Student: The target is an archaeal DUF2769 domain-containing protein: MPEEMSPEEMEQKKEMVISMCICPSCPSWVECGEKGGYCFPTIGKSDCINEESGCICGGCPVTEEMGLTNVYYCTRGSEKEQLGK

The starting antibody Fv is: VH: DVQLQESGPSLVKPSQTLSLTCSVTGDSVKNGLWSWIRKFPGNRLEYMGYVDEDGNAYYNPSLKSRISITRDTSKNQYYLDLNSVTTEDTATYYCANLMLDYWGQGTLVTVSA VL: DIVLTQSPATLSVTPGNSVSLSCRASQSVYINLHWYQQKSHESPRLLIKYASTLESGIPSRFSGSGSGTDFTLSINSVETEDFGMYFCQQARVHPFTFGGGTKLEIK

Predicted structure:
């Protein structure tokens, strides 16, 4: 289950995820002004990426750091959203 | 512990195809993303490309028409083929994972008539 | 491609003194900047990941700082085993790229 975080802790974690993100190097990436971090609950699915043209999430350090279990967060939603299905 | 080891010829003639193998132990090639990198004389490093978990490869645009990266999950190996080599392809070739945490020992390939 | 410019190209130092190595990116790579050491006849060795995180097994005399476009690798009290090449590498945008390297040598 997700741990409780304050709004400030949530925002700090979001900024860290964005800073570590490798989504701009992904084959599915579409440049549209987004910063990545689609796996994070308060970011979620991209507004610009519509095709699943390859995924590097399995090699992303955020996956290991956060214990993520899914792929294609950019088109399918955050970890939380995908586990809720 | 994950270990990577390059193998292949140390000398290749111009216009031929350079073919290298990376053998992976301690992890499954099927479950990772795997890279090739080369270091030229003069210490310039170039990221060449990687193969993903589905077996699809993605290449540095500078090499796109000449490079092929493939894998064989039954042998737990992945491969580099570089076509139409010239003396400018002389380098030490390394295999590594996507994020370059783990590197092989490197293998020097000389392209010489 | 993102260009990483390392300076100085060569840095001569007496063991025991401290040094700083610079890496500048042509555009922001956030904290997706990693530092490697390569000694003669060895493979590159990861020292610092994500600009400032020390890799497990690396001595604490190594540290990294910076974000965006300006990054620094610092070695406090250089030891003789530290001489060799140092490379920065960005992992934000494909293709990943490396800096030209800084050679750390004995003065």
């Amino acid at each position: 289950m997700p741990e409780e975080m304050s709004p400030e802790e949530m925002e700090q974690k979001k900024e860290m995820v964005i800073s570590m993100c490798i989504c701009p190097s992904c084959p599915s990436w579409v440049e549209c002004g987004e910063k990545g971090g689609y796996c994070f609950p308060t970011i979620g699915k991209s507004d610009c990426i519509n095709e699943e043209s390859g995924c590097i999430c399995g090699g992303c350090p955020v996956t290991e750091e956060m214990g993520l279990t899914n792929v294609y967060y950019c088109t399918r939603g955050s970890e939380k959203e995908q586990l809720g299905k | 512990d994950v270990q990577l080891q390059e193998s292949g010829p140390s000398l290749v003639k111009p216009s031929q195809t350079l073919s290298l193998t990376c053998s992976v132990t301690g992890d499954s090639v099927k479950n990772g993303l795997w890279s090739w990198i080369r270091k030229f004389p003069g210490n310039r490093l170039e990221y060449m490309g990687y193969v993903d978990e589905d077996g699809n490869a993605y290449y540095n645009p500078s090499l796109k028409s000449r490079i092929s990266i493939t894998r064989d999950t039954s042998k737990n190996q992945y491969y580099l083929d570089l076509n139409s080599v010239t003396t400018e392809d002389t380098a030490t070739y390394y295999c590594a994972n996507l994020m370059l945490d783990y590197w092989g020992q490197g293998t020097l390939v000389t392209v010489s008539a | 491609d993102i260009v990483l410019t390392q300076s100085p190209a060569t840095l001569s130092v007496t063991p025991g003194n401290s040094v700083s190595l610079s890496c500048r990116a042509s555009q922001s790579v956030y904290i997706n900047l990693h530092w490697y050491q390569q000694k003669s006849h060895e493979s590159p060795r990861l020292l610092i990941k994500y600009a400032s995180t020390l890799e497990s097994g690396i001595p604490s005399r190594f540290s990294g700082s910076g974000s965006g476009t300006d990054f620094t690798l610092s070695i406090n009290s250089v030891e003789t085993e530290d001489f060799g090449m140092y490379f920065c590498q960005q992992a934000r945008v494909h293709p990943f790229t490396f800096g030209g390297g800084t050679k750390l040598e004995i003065k």

Where do they meet?

Tutor: The light chain mainly covers the target's largely helical stretch from I18 to S25, while the heavy chain faces the target loop around I56. Numbering is sequential along each chain; antibody residues are marked heavy or light, and unmarked ones are the target's. All structures and outcomes here are computed, and none has been checked by experiment.

Student: Step 1 is heavy Y58I/M99Q with light Y30Q/V93L. Heavy Y58 touches P27 and S53, heavy M99 meets I22 and P61, light Y30 meets S19, and light V93 grazes P24 and S25.

Tutor: This is predicted to weaken binding greatly, leaving no reliable pose. Polar glutamine may suit the nonpolar I22 and P61 poorly, though any of the substitutions could be responsible.

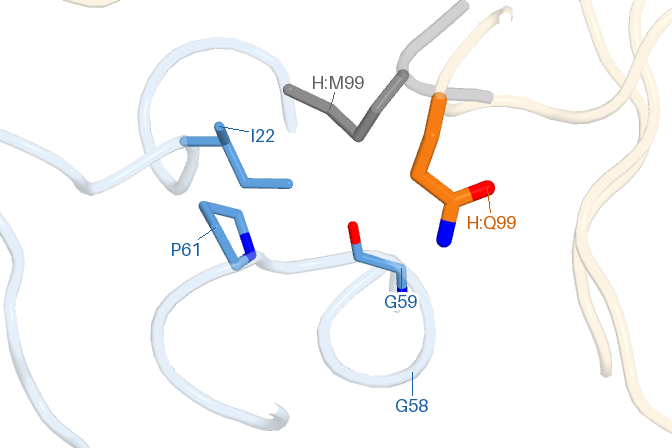
Heavy M99Q is shown with the old side chain gray, the new one orange, and target I22 and P61 blue. These views use one predicted model apiece and draw its polar contacts as dashes; only those that persist from model to model count as bonds in the text.

Student: Step 2 tries heavy L33D/Y50M with light Y50I/F96L. Both heavy residues rest on I56, light Y50 covers M20 and P61, and light F96 skims S25.

Tutor: Predicted binding weakens sharply, and the antibody cannot be placed with confidence. Burying aspartate's charge beside I56 is one plausible cost.

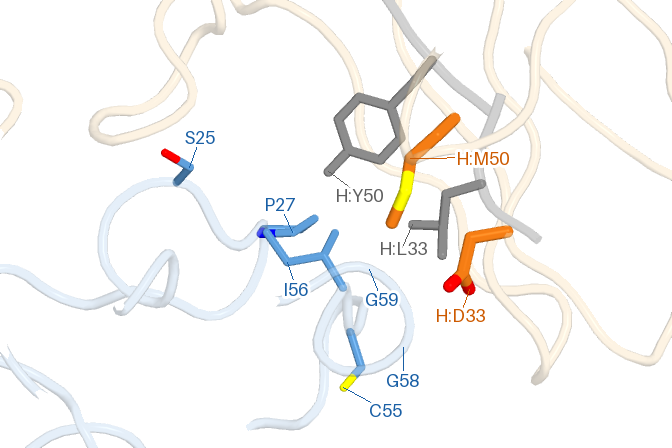
Heavy L33D/Y50M appears with target I56 and G58.

Student: Step 3 combines heavy L98F with light I31L/A91Y/F96W. Heavy L98 contacts I56 and G59, light I31 contacts S19, and light A91 and F96 hardly reach I22 and S25, respectively.

Tutor: Together they are predicted to strengthen binding, and this becomes the working design. Heavy F98 and light Y91 press against I22, light L31 forms a backbone hydrogen bond with S19, and S25 bonds to light W96 and the backbones of light Y91 and R92. Contacts with G58, P27 and C21 are lost elsewhere, but the larger aromatics probably fill spare room.

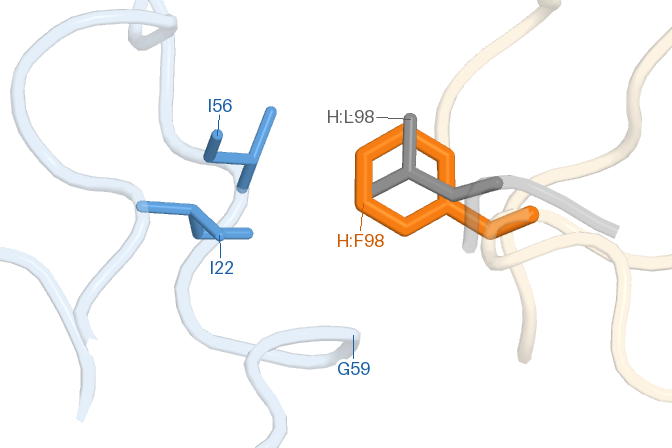
Heavy L98F appears with target I22, I56 and G59.

Student: What about step 4, light Y30I/R92Y/V93T? Light Y30 lies against S19, and light V93 brushes S25. Light R92 rests on P24 and hydrogen-bonds to the I18 and C21 backbones.

Tutor: Predicted binding is about level, so the working design stays. Light I30 leaves S19, while light Y92 loses arginine's side-chain bonds but still holds P24 and S25. Light N32 switches its bond from M20 to C21, perhaps compensating.

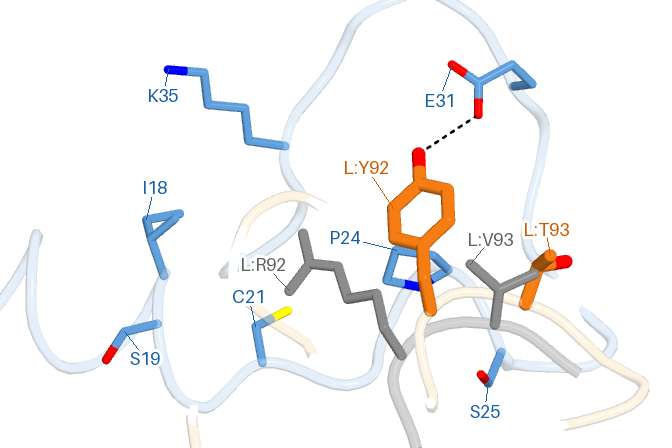
Light R92Y/V93T appears with target I18, C21, P24 and S25.

Student: Step 5 is light Y30H/L31Q/N32I. The first two positions touch S19, and light N32 bonds to the M20 backbone.

Tutor: Much weaker binding is predicted, with no trustworthy arrangement. Isoleucine cannot make asparagine's side-chain hydrogen bond, which may contribute.

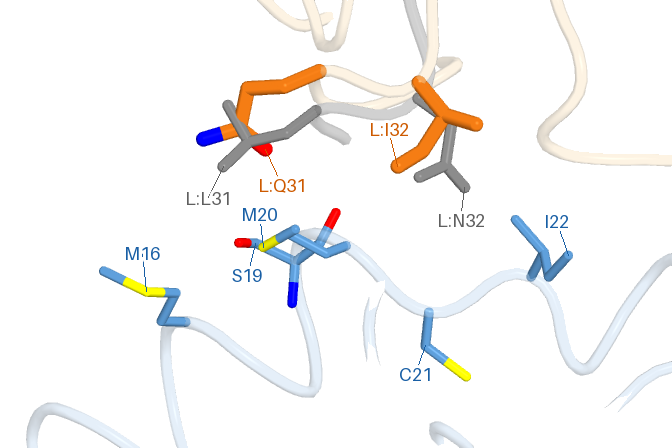
Light L31Q/N32I appears with target S19 and M20.

Student: Step 6 pairs heavy M99E, at the contact with I22 and P61, with light R92I, at the bonds to I18 and C21.

Tutor: The pair is predicted to weaken binding severely, and the pose is unresolved. Charge against a nonpolar patch could hurt, as could a branched side chain beside P24.

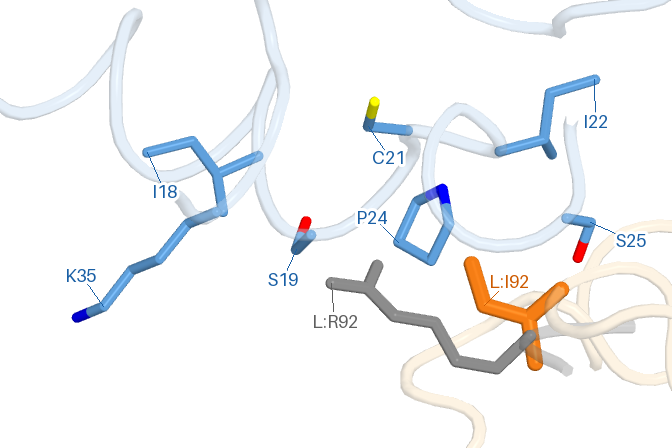
Light R92I appears with target I18, C21 and P24.

Student: Step 7 makes heavy L33V and light W96A. The leucine leans on I56, and the tryptophan covers and bonds to S25.

Tutor: Modelled binding becomes far weaker, without a dependable pose. Both side chains shrink, probably leaving gaps.

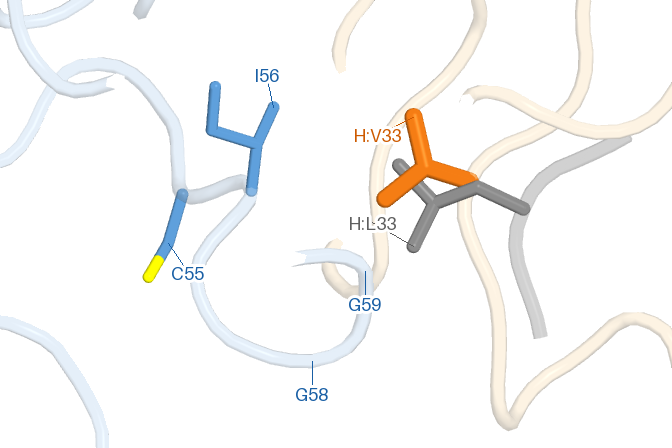
Heavy L33V appears with target I56 and G58.

Student: And step 8, heavy E53N with light Y91A/V93I? Heavy E53 grazes G58, light Y91 contacts I22 and S25, and light V93 just reaches S25.

Tutor: The prediction hardly moves, and nothing is kept. Light A91 makes little contact, but the light I93 backbone bonds to S25 and light N32 settles against M20. The tyrosine seems dispensable in this combination.

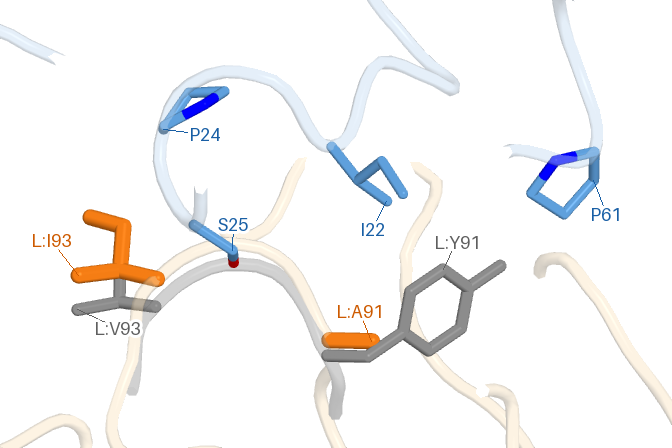
Light Y91A/V93I appears with target I22 and S25.

Student: Step 9 brings heavy Y50S and light L31F/N32Y, replacing contacts with I56, S19 and M20, respectively.

Tutor: Binding is expected to weaken greatly, and no clear pose emerges. Serine may leave I56 uncovered, while two new rings could crowd the target helix.

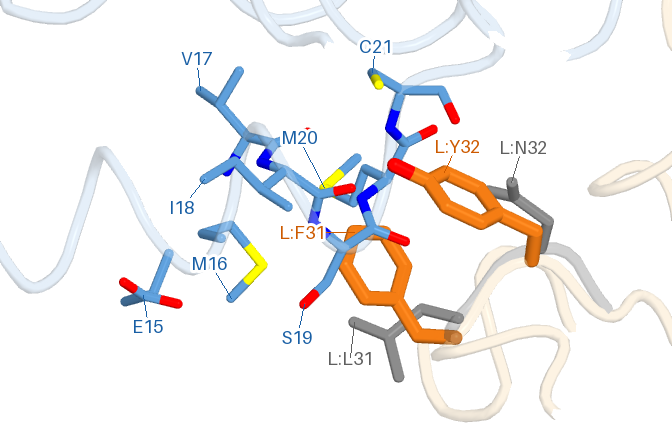
Light L31F/N32Y is overlaid on the earlier pose beside target S19 and M20.

Student: Step 10 is heavy F98I with light V93G. The phenylalanine spans I22, I56 and G59, and the valine skims S25.

Tutor: This is predicted to weaken binding, and the new contacts are uncertain. Isoleucine may cover less surface than the ring, and glycine may loosen its loop.

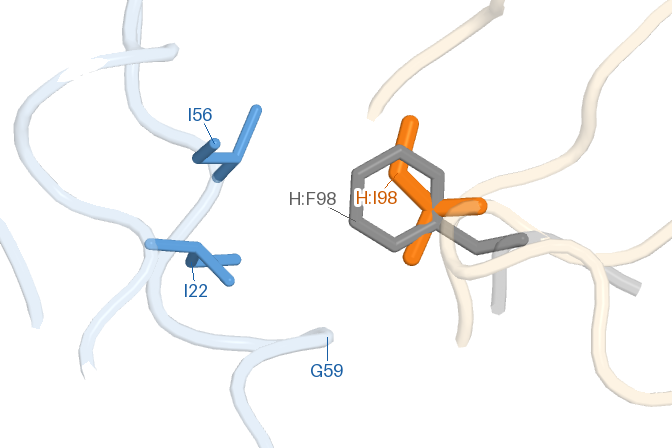
Heavy F98I appears with target I22, I56 and G59.

Student: Step 11 joins heavy Y50R to light N32M/K49H/R92L. Heavy Y50 meets I56, light N32 and R92 bond to the target backbone, and light K49 has no lasting contact.

Tutor: A large weakening is predicted, with no settled placement. Losing hydrogen-bonding side chains while putting charge near I56 is a possible cause.

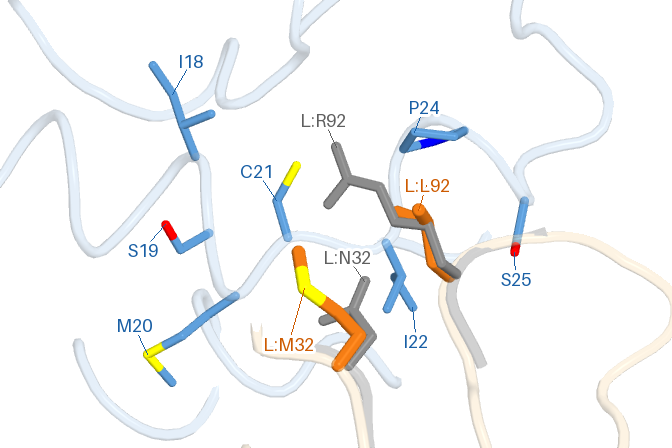
Light N32M/R92L is overlaid on the earlier pose beside target I18, M20 and C21.

Student: How does step 12 fare, heavy N56R/Y58F with light H94V? Neither heavy residue now touches the target steadily, and light H94 sits against S25.

Tutor: It is predicted to strengthen binding and becomes the working design. Heavy R56 bonds to the S53 backbone, heavy F58 meets P27, and light V94 keeps S25, although heavy F98 loses I22. Arginine's reach and the ring's fit against proline may both help.

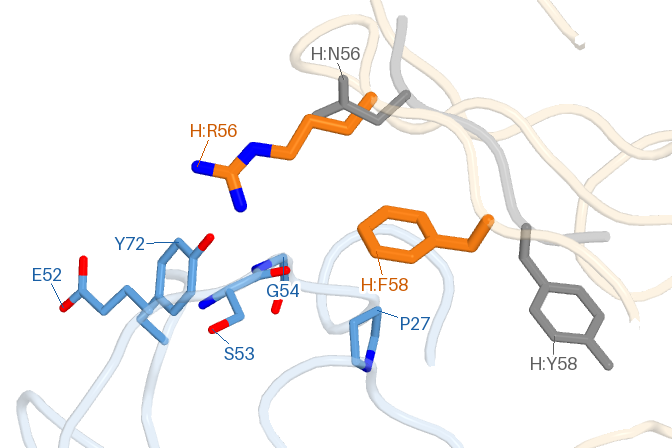
Heavy N56R/Y58F appears with target P27 and S53.

Student: Step 13, light L31I/V94H/W96F, restores starting residues. Light L31 currently bonds to S19, and the other two contact S25.

Tutor: Predicted binding weakens. The backbone bond to S19 disappears, as do the bonds from light positions 91, 92 and 96 to S25. Heavy R56 shifts to G54 and Y72, apparently without making up for that network.

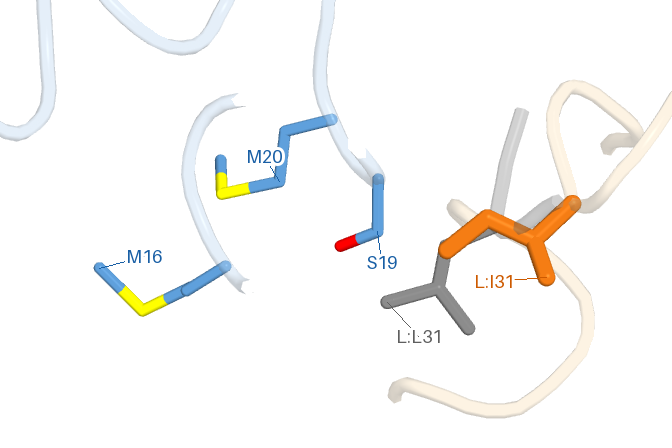
Light L31I appears with target M16, S19 and M20.

Student: Step 14 is heavy R56D/F58Y/M99P, at the contacts with S53, P27 and P61, respectively.

Tutor: These are predicted to weaken binding drastically, leaving the pose in doubt. Aspartate cannot donate arginine's hydrogen bond, and proline may distort the heavy CDR3 loop.

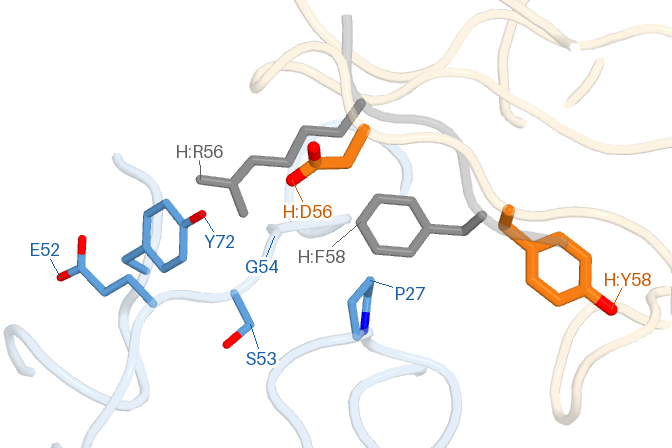
Heavy R56D/F58Y appears with target P27 and S53.

Student: Step 15 tries heavy L33W, where leucine touches I56, and light Y50H, where tyrosine covers M20 and P61.

Tutor: Expected binding is essentially unchanged, so neither is adopted. Light H50 keeps both partners, and heavy W33 adds G58 and a bond to the C55 backbone. The contacts do not explain why this brings no gain.

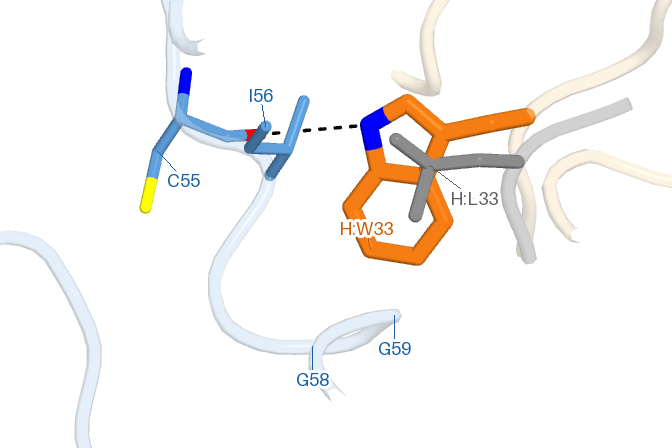
Heavy L33W appears with target C55, I56 and G58.

Student: Step 16 is light Y30M/V93Y. Light Y30 rests on S19, and light V93 only brushes S25.

Tutor: The substitutions are predicted to strengthen binding, and both are kept. Light M30 retains S19, light Y93 lies against P24, and light R92 trades its I18 bond for a backbone pairing with S25. The added ring on proline is a likely benefit, though neither change is tested alone.

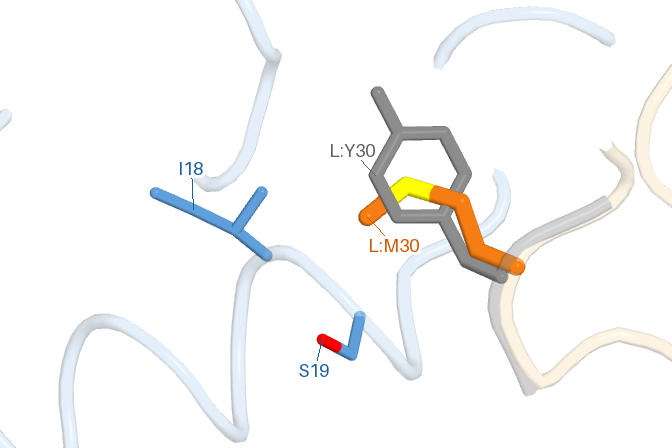
Light Y30M appears with target I18 and S19.

Student: Which design is best overall?

Tutor: The one carrying heavy N56R/Y58F/L98F and light Y30M/I31L/A91Y/V93Y/H94V/F96W. It is predicted to bind far more strongly than the start, with moderate confidence in its interface: VH: DVQLQESGPSLVKPSQTLSLTCSVTGDSVKNGLWSWIRKFPGNRLEYMGYVDEDGRAFYNPSLKSRISITRDTSKNQYYLDLNSVTTEDTATYYCANFMLDYWGQGTLVTVSA VL: DIVLTQSPATLSVTPGNSVSLSCRASQSVMLNLHWYQQKSHESPRLLIKYASTLESGIPSRFSGSGSGTDFTLSINSVETEDFGMYFCQQYRYVPWTFGGGTKLEIK

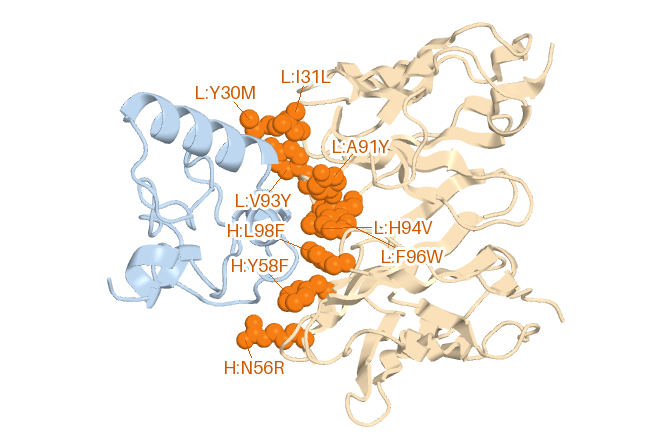
The final complex shows the target in pale blue, the binder in pale orange and the changed side chains as orange spheres.

Student: What does this target want from a binder?

Tutor: The predictions favor nonpolar cover over I56 and P61, supplied by heavy L33, Y50, F98 and M99 and a ring at light 50. Around P24 and S25, they favor aromatics and hydrogen bonds, with light Y93 and W96, and arginine or tyrosine at light 92. They also favor bonds to the target's exposed backbone from light L31, light N32 and heavy R56, with heavy F58 against P27.

They disfavor charged or smaller residues over the nonpolar patch, shrinking light W96, and replacing light N32, heavy Y50 or heavy M99. Every step changes several residues, so each preference remains an inference.